Scientist: The target is a MerR family transcriptional regulator from the Terrabacteria group: MYSIGQLSKKTNISIRTLRYYDEIGLLKPAKVADSGYRYYSGREIKLLQHIAAMKELGFTLASIKKMLSSGEETSETNWGAYLDFELATVAEERRRLDEMEKLLQITRHAFEMKGDVESEDIFLFIRSLSDPSEGRETFLTQHFTDNEIRIIKSLPDLSADDPRNMAWAKLIREVKEHLHEPPSSAVSQKLAARIVEISMDWFQQDEQLIEKYWSLIRPEEGKEAKVYGMEADVMDYIDRIVDWYLHHLEEGD

The starting nanobody, numbered sequentially along its chain, is: QVQLVESGGGLVQAGGSLRLSCAASGFSFPFSEMAWFRRAPGKEREFVAYISRTGEFTEYTDSVKGRFTISRDHAKNTVSLQMNSLRPEDTAVYYCAKGYAFSRGRYDYWGQGTRVTVSA

The two are predicted to dock like this:
């Protein structure tokens, strides 16, 4: 027979936890003395070891209590069913966390791009993640060659942890801060050079594809951006600064 | 499929004017540089005029500066060449060409051409 203090030392489980297990009916003492002292036997030690093992596997205390109170079924049958249930629960939780991570990544990149995020933006991102994959493939095959599709699929996905997303977001933020600058200004020309370099790099020097893509993402007059952060005024400024940059490039390159 | 269709050519007396037009389709017209070239009988095709994507920049061959004006209309997807004070030396077939923003001076797509004849 062990006191609650001796059991706590032997099992490395706090006295508070052992009292809680008694309180919820998960682990009752073998004997309670007239003084109110709790005593535990070797049987309760084995039961506590089972509880501890199930907790390490991720079972809730409610599930463990239910498993232990279901009587003398074969341990093979009980373990099989409970393991399958817990594996399914873990898989669903992982799927939920993956979706949350994608939303956080898009939101992080949007914040870097604008310096703020509205609730409407978050709902837009949720909608964009809800799965357009069949429609996207049909759209791509209708407008692009197989090689062009390969390049487009290599572009950074805003929902991913790709360093190109953060670099692009910071660049677009600088662009938005300088929309009123003349195209000939030093800052405008520095931005234009970076945009041209990124465009040629990401699109693997395929100028026809750059032209086609830029056209497809341009908002219709009076409409919202098709690509987050690429509003009409932003794209118009980029067009002017790049036009100036390319027109003033000198021979020898 | 890229298509460029020129129109507006014809016969005109020296000192007269013509306006050429190029209807463009099959590509993103507002993102493309556009140019006019011409080919005189027995000569090589030569550059006449260029207009940038935004229309902000234009270039002309020396022999037409001050007489010819290139313009573009993004709403109509057209490029125009206003030709004033025409000379017999301007007699040629005029071609519209689509350029590239990042490959200056490259023209892969051409129209059929429109004939301009300037009589003495």
């Amino acid at each position: 027979m062990y006191s609650i203090g001796q059991l706590s030392k032997k099992t490395n489980i706090s006295i508070r936890t052992l009292r809680y297990y008694d309180e919820i009916g998960l682990l009752k003492p073998a004997k309670v003395a007239d003084s109110g002292y709790r005593y535990y036997s070797g049987r309760e030690i084995k039961l506590l070891q089972h509880i501890a093992a199930m907790k390490e596997l991720g079972f809730t205390l409610a599930s463990i209590k239910k498993m232990l109170s279901s009587g003398e079924e074969t341990s093979e049958t009980n373990w099989g069913a409970y393991l399958d249930f817990e594996l399914a629960t873990v898989a669903e939780e992982r799927r939920r966390l993956d979706e949350m991570e994608k939303l956080l990544q898009i939101t992080r990149h949007a914040f870097e791009m604008k310096g703020d995020v509205e609730s409407e933006d978050i709902f837009l991102f949720i909608r964009s993640l809800s799965d357009p994959s069949e429609g996207r493939e049909t759209f791509l095959t209708q407008h692009f060659t197989d090689n062009e599709i390969r390049i487009i699929k290599s572009l950074p996905d805003l929902s991913a942890d790709d360093p190109r997303n953060m670099a692009w977001a910071k660049l677009i933020r600088e662009v938005k801060e300088h929309l009123h600058e003349p195209p000939s200004s030093a800052v405008s020309q520095k931005l234009a050079a970076r945009i041209v370099e990124i465009s040629m790099d990401w699109f693997q020097q395929d100028e026809q594809l750059i032209e086609k893509y830029w056209s497809l993402i341009r908002p219709e007059e009076g409409k919202e951006a098709k690509v987050y952060g690429m509003e009409a005024d932003v794209m118009d400024y980029i067009d002017r600064i790049v036009d100036w940059y390319l027109h003033h490039l000198e021979e020898g390159d | 499929q890229v298509q460029l269709v020129e129109s507006g050519g014809g016969l005109v007396q020296a000192g007269g004017s013509l306006r050429l037009s190029c209807a463009a389709s099959g590509f993103s017209f507002p993102f493309s540089e556009m140019a006019w070239f011409r080919r005189a009988p027995g000569k090589e095709r030569e550059f006449v005029a260029y207009i940038s994507r935004t229309g902000e920049f234009t270039e002309y061959t020396d022999s037409v500066k001050g007489r010819f004006t290139i313009s573009r209309d993004h709403a109509k997807n057209t490029v125009s060449l206003q030709m004033n004070s025409l000379r017999p030396e301007d007699t040629a077939v005029y071609y519209c060409a689509k350029g590239y923003a990042f490959s200056r001076g490259r023209y892969d797509y051409w129209g059929q051409g429109t004939r301009v004849t300037v009589s003495a």

Colleague: All structures and binding outcomes here are computed predictions, with no experiment behind them.

Scientist: What happens to binding when the binder carries F to V at position 57?

Colleague: It is predicted to deteriorate sharply. F57, in CDR2, lies against target D243, W244, H247 and H248. Valine probably cannot cover that largely aromatic patch, and the variant has no reliable pose. The starting design remains our template.

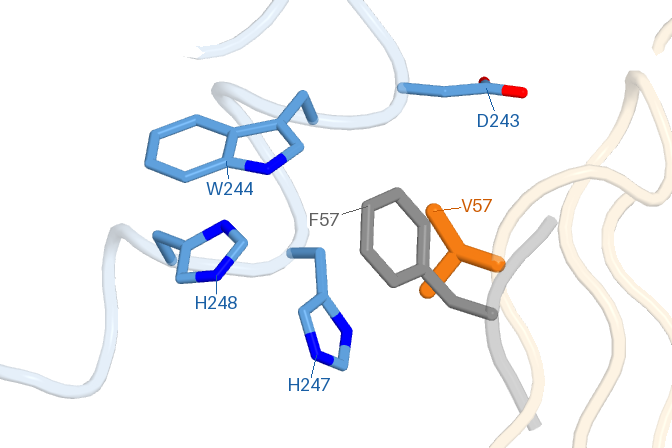
F to V at position 57 beside target D243, W244, H247 and H248, with the old side chain gray, the new one orange and target residues blue. Dashes in these pictures mark polar contacts in a single prediction; the text follows the consensus of the predictions, so the two can differ.

Scientist: What does R to Y at position 53 do to affinity?

Colleague: It raises predicted affinity, giving a new template. This CDR2 residue gives up a salt bridge to target D239, but now packs against D239 and D243 and hydrogen bonds to both backbones. The ring's fit apparently outweighs that loss and hydrogen bonds lost elsewhere.

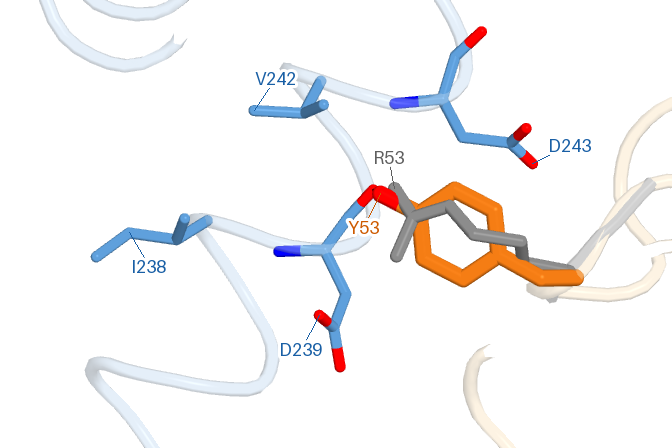
R to Y at position 53, near target D239 and D243.

Scientist: Is S to N at position 28 better, worse or a tie?

Colleague: A predicted tie, so serine stays. In CDR1, asparagine rests against target S215, which serine only grazes, but binder Y53 loses its bond to the target's D243 backbone.

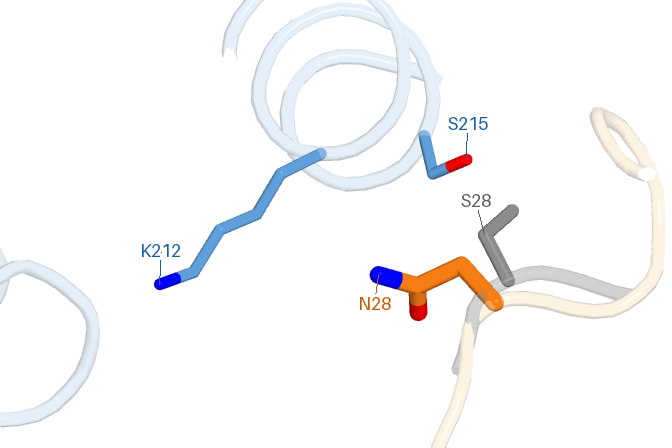
S to N at position 28, near target K212 and S215.

Scientist: How do G to M at position 99 and F to K at position 102 together affect the bound state?

Colleague: The modelled complex is greatly destabilised, with no dependable pose. In CDR3, G99 hardly reaches target E211, whereas F102 sits against target V196, M200, E207, I210 and L246. A charge in that mostly hydrophobic patch is a plausible cause, though neither mutation is isolated.

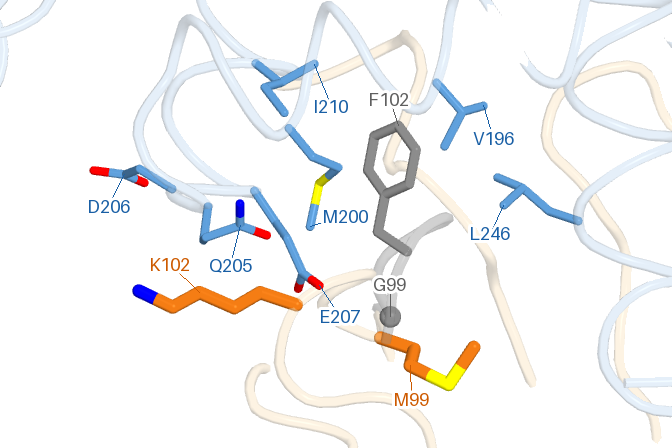
G to M at position 99 and F to K at position 102, overlaid on the earlier pose, with target V196, M200, I210 and L246.

Scientist: Does T to S at position 54 give tighter binding than the template?

Colleague: No, predicted binding is weaker. Serine keeps this CDR2 position's hydrogen bond to target D243 and adds a backbone one, but loses packing against target D239. Binder E56 also ends up near target D243, where their negative charges may repel.

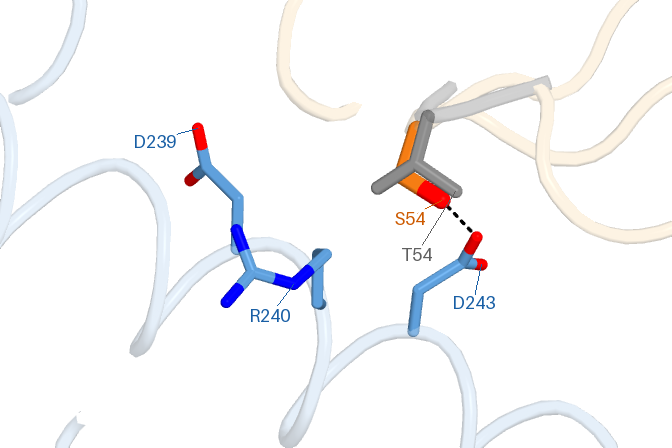
T to S at position 54, near target D239, R240 and D243.

Scientist: Tell me whether F to S at position 29 with E to D at position 56 improves affinity.

Colleague: Yes, predicted affinity improves, and both enter the template. Unlike F29, which has no lasting contact, S29 touches target E211 and hydrogen bonds to target S215. E56 only skims target D243, while D56 forms a salt bridge with target R240, despite lying near D243's like charge. This variant alone cannot divide the credit.

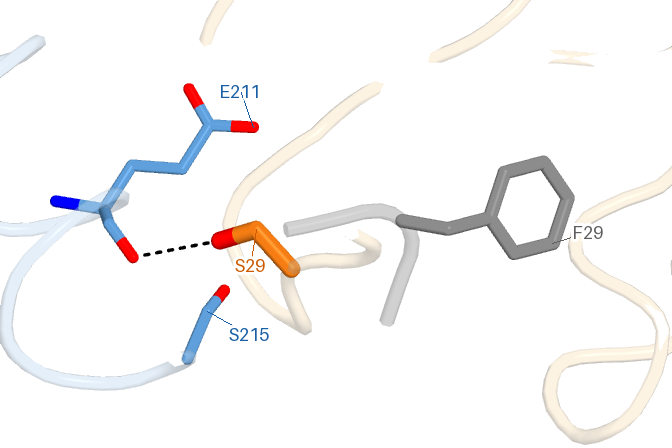
F to S at position 29, near target E211 and S215, with the old binder overlaid on the new pose.

Scientist: What happens to binding with P to Y at position 30?

Colleague: It is expected to stay level, so proline remains. This CDR1 position trades packing against target D239 for packing against target W214 and R218 and a hydrogen bond to R218. Packing lost by binder S29 and T54 may offset that.

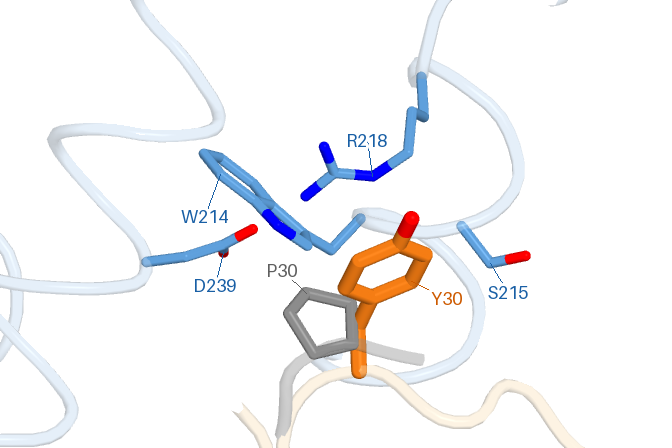
P to Y at position 30, near target W214, R218 and D239.

Scientist: What does F to R at position 27 do to affinity?

Colleague: It reduces predicted affinity. The CDR1 ring lies along target E211, K212 and S215, while arginine scarcely meets K212, perhaps because both are positive. Binder K98 also loses its salt bridge to target E211.

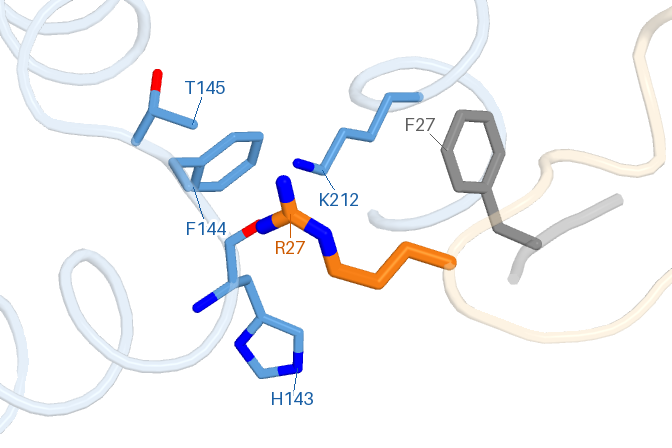
F to R at position 27, near target F144 and K212, with the old binder overlaid on the new pose.

Scientist: Better, worse or tie for the reversal, S to F at position 29?

Colleague: A computed tie, and the template keeps serine. The contacts with target E211 and S215 vanish, while binder A101 gains a backbone hydrogen bond to E211. Since binder D56 is still present, it probably supplies most of the pair's earlier gain.

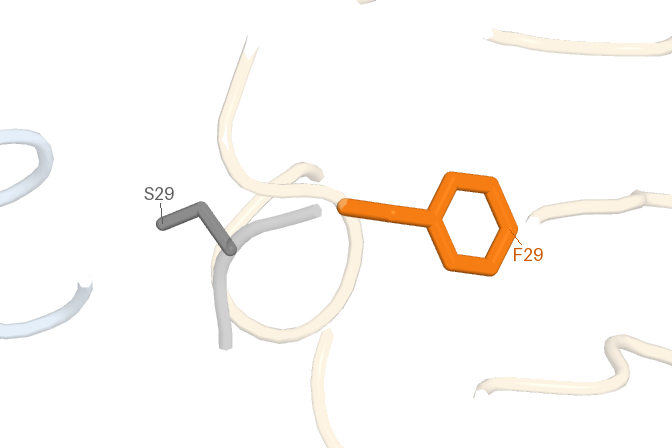
S to F at position 29, with the old binder overlaid on the new pose and no target residue close enough to draw.

Scientist: How would you characterise the impact of R to K at position 104?

Colleague: The modelled bound state is about as stable, so arginine stays. In CDR3, it forms a salt bridge with target E250 and a hydrogen bond to the target's H247 backbone. Lysine instead leans on target L246, and some packing disappears elsewhere. The contacts don't explain why this costs so little.

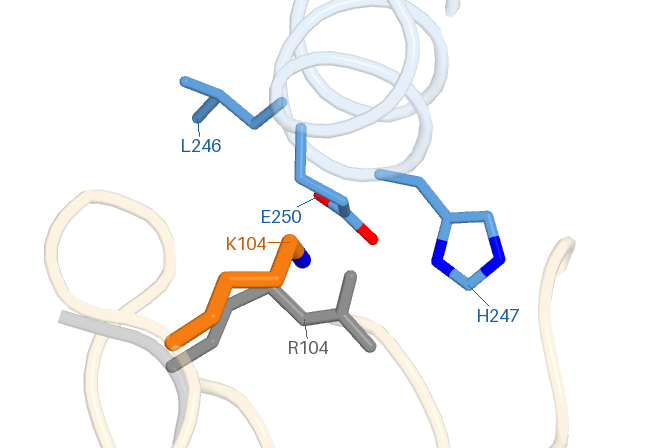
R to K at position 104, near target L246, H247 and E250.

Scientist: Does the variant with P to F at position 30 bind more tightly?

Colleague: No, about as tightly in the prediction, and it isn't adopted. Contact shifts from target D239 to R218, while binder F27, S29 and T54 lose some packing. As with tyrosine, the exchange looks even.

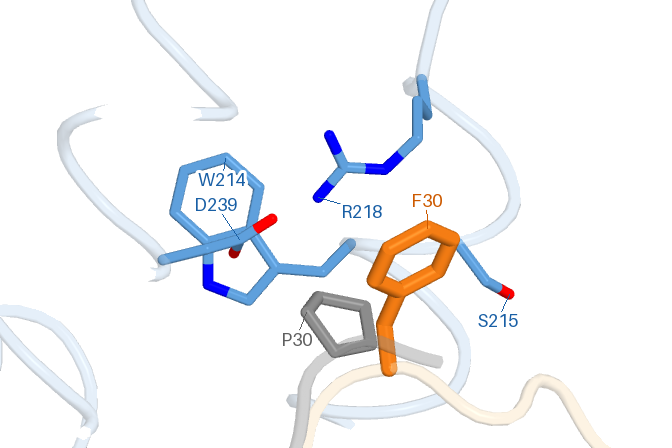
P to F at position 30, near target R218 and D239.

Scientist: Does R to F at position 104 improve affinity?

Colleague: No, predicted affinity drops steeply, and no convincing pose emerges. Phenylalanine cannot replace arginine's polar bonds to target H247 and E250. Since lysine is tolerated without the salt bridge, positive charge or flexibility may matter more than that particular bond.

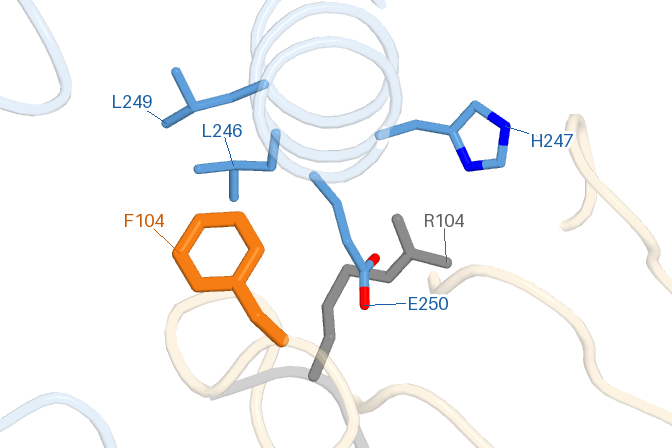
R to F at position 104, near target L246, H247 and E250.

Scientist: What happens with Y to W at position 53 plus G to D at position 99?

Colleague: Predicted binding deteriorates badly. Tryptophan covers target D239, V242 and D243 but lacks tyrosine's hydrogen bonds to the target backbone. Neither residue at binder position 99 holds a contact, though aspartate adds negative charge facing an acidic site. Either mutation could be responsible.

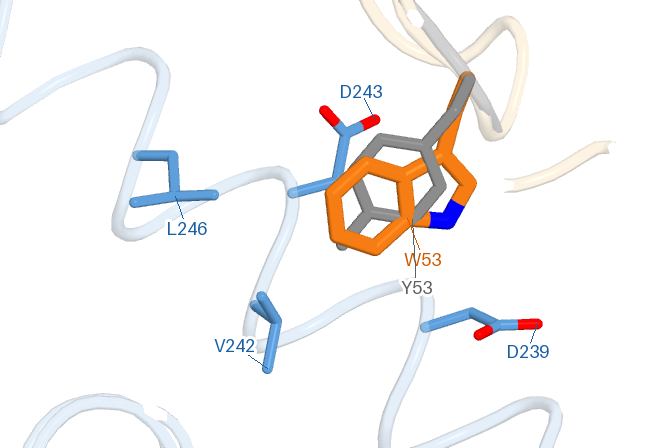
Y to W at position 53, near target D239, V242 and D243.

Scientist: What does K to Y at position 98 do to affinity?

Colleague: It greatly reduces computed affinity. Lysine, at the base of CDR3, forms a salt bridge with target E211, which neutral tyrosine merely brushes. That charge pair appears important.

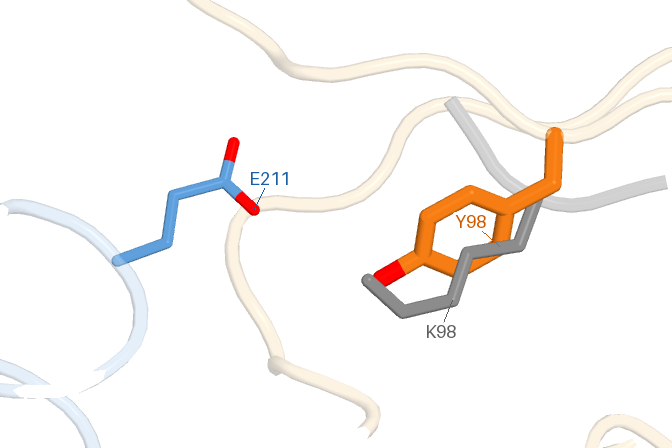
K to Y at position 98, near target E211.

Scientist: How would you tag S to R at position 29 with F to E at position 102: better, worse or tie?

Colleague: Far worse in the prediction, without a trustworthy pose. S29's contacts with target E211 and S215 seem dispensable, though arginine could bring its own problems. Glutamate probably suits the hydrophobic patch around target M200 and L246 poorly, but the effects aren't separated.

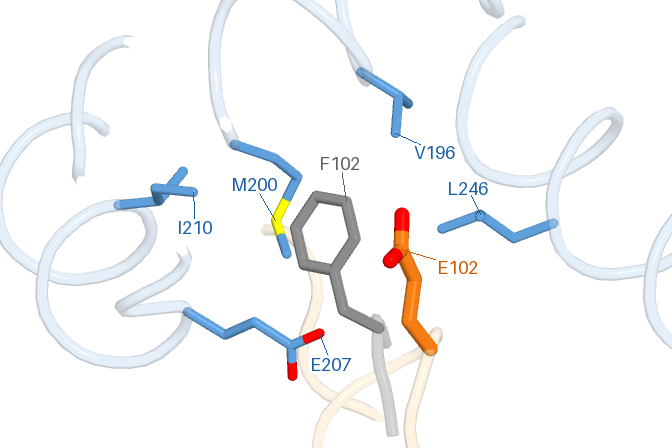
F to E at position 102, near target V196, M200, E207, I210 and L246.

Scientist: How does T to S at position 54 affect the bound state on the current template?

Colleague: It is predicted to stabilise it, and serine joins the template. The hydrogen bonds to target D243 persist, while packing against target D239 and R240 goes. Binder F31 gains contact with target E207, and binder S103 now bonds to E207 through its backbone. The same mutation hurts alongside binder F29 and E56, so the changed background probably matters, though the contacts don't settle how.

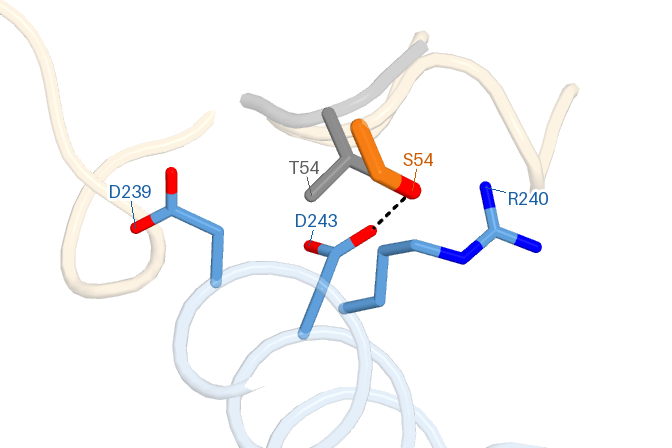
T to S at position 54, beside target D239, R240 and D243.

Scientist: Does E to T at position 59 tighten binding?

Colleague: No, expected binding is about the same, so glutamate stays. Threonine removes a CDR2 negative charge near target E251 but makes no stable contact, suggesting that repulsion is minor.

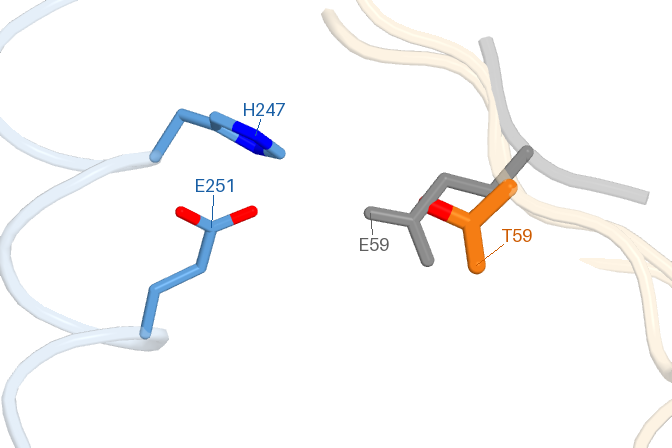
E to T at position 59, near target H247 and E251.

Scientist: Which design is best overall?

Colleague: The one carrying F to S at position 29, R to Y at position 53, T to S at position 54 and E to D at position 56: QVQLVESGGGLVQAGGSLRLSCAASGFSSPFSEMAWFRRAPGKEREFVAYISYSGDFTEYTDSVKGRFTISRDHAKNTVSLQMNSLRPEDTAVYYCAKGYAFSRGRYDYWGQGTRVTVSA

Its predicted binding is far better than the starting design's, with moderate confidence in the interface.

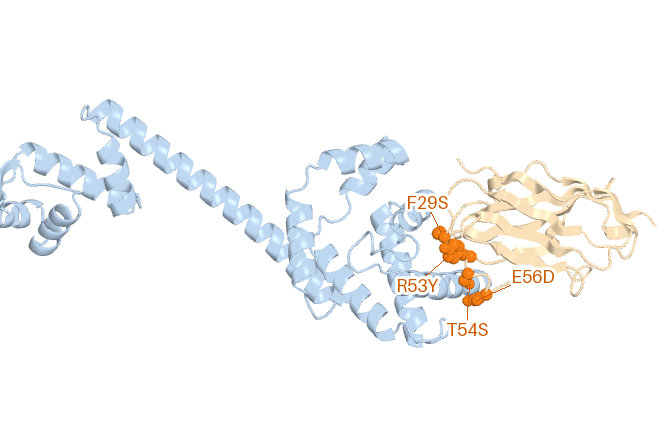
The final complex, with the target pale blue, the binder pale orange and side chains that differ from the start as orange spheres.

Scientist: What does this target want from a binder?

Colleague: The predictions favor aromatic rings against its helices: binder F57 on target W244, H247 and H248, binder F27 along target K212 and S215, and binder F31 and F102 on target V196, M200 and L246. They also favor complementary charges, pairing binder K98 with target E211 and binder D56 with target R240. Around target D239 and D243, they prefer tyrosine at binder position 53 and a small hydroxyl side chain at 54, with serine or threonine depending on the background. Binder position 104 accepts arginine or lysine, and 28, 29, 30 and 59 tolerate some change.

They argue against shrinking binder F57, putting arginine at 27, or replacing the positive residues at 98 and 104 with rings. Charge at binder position 102 also looks unfavorable, though that evidence comes only from paired mutations.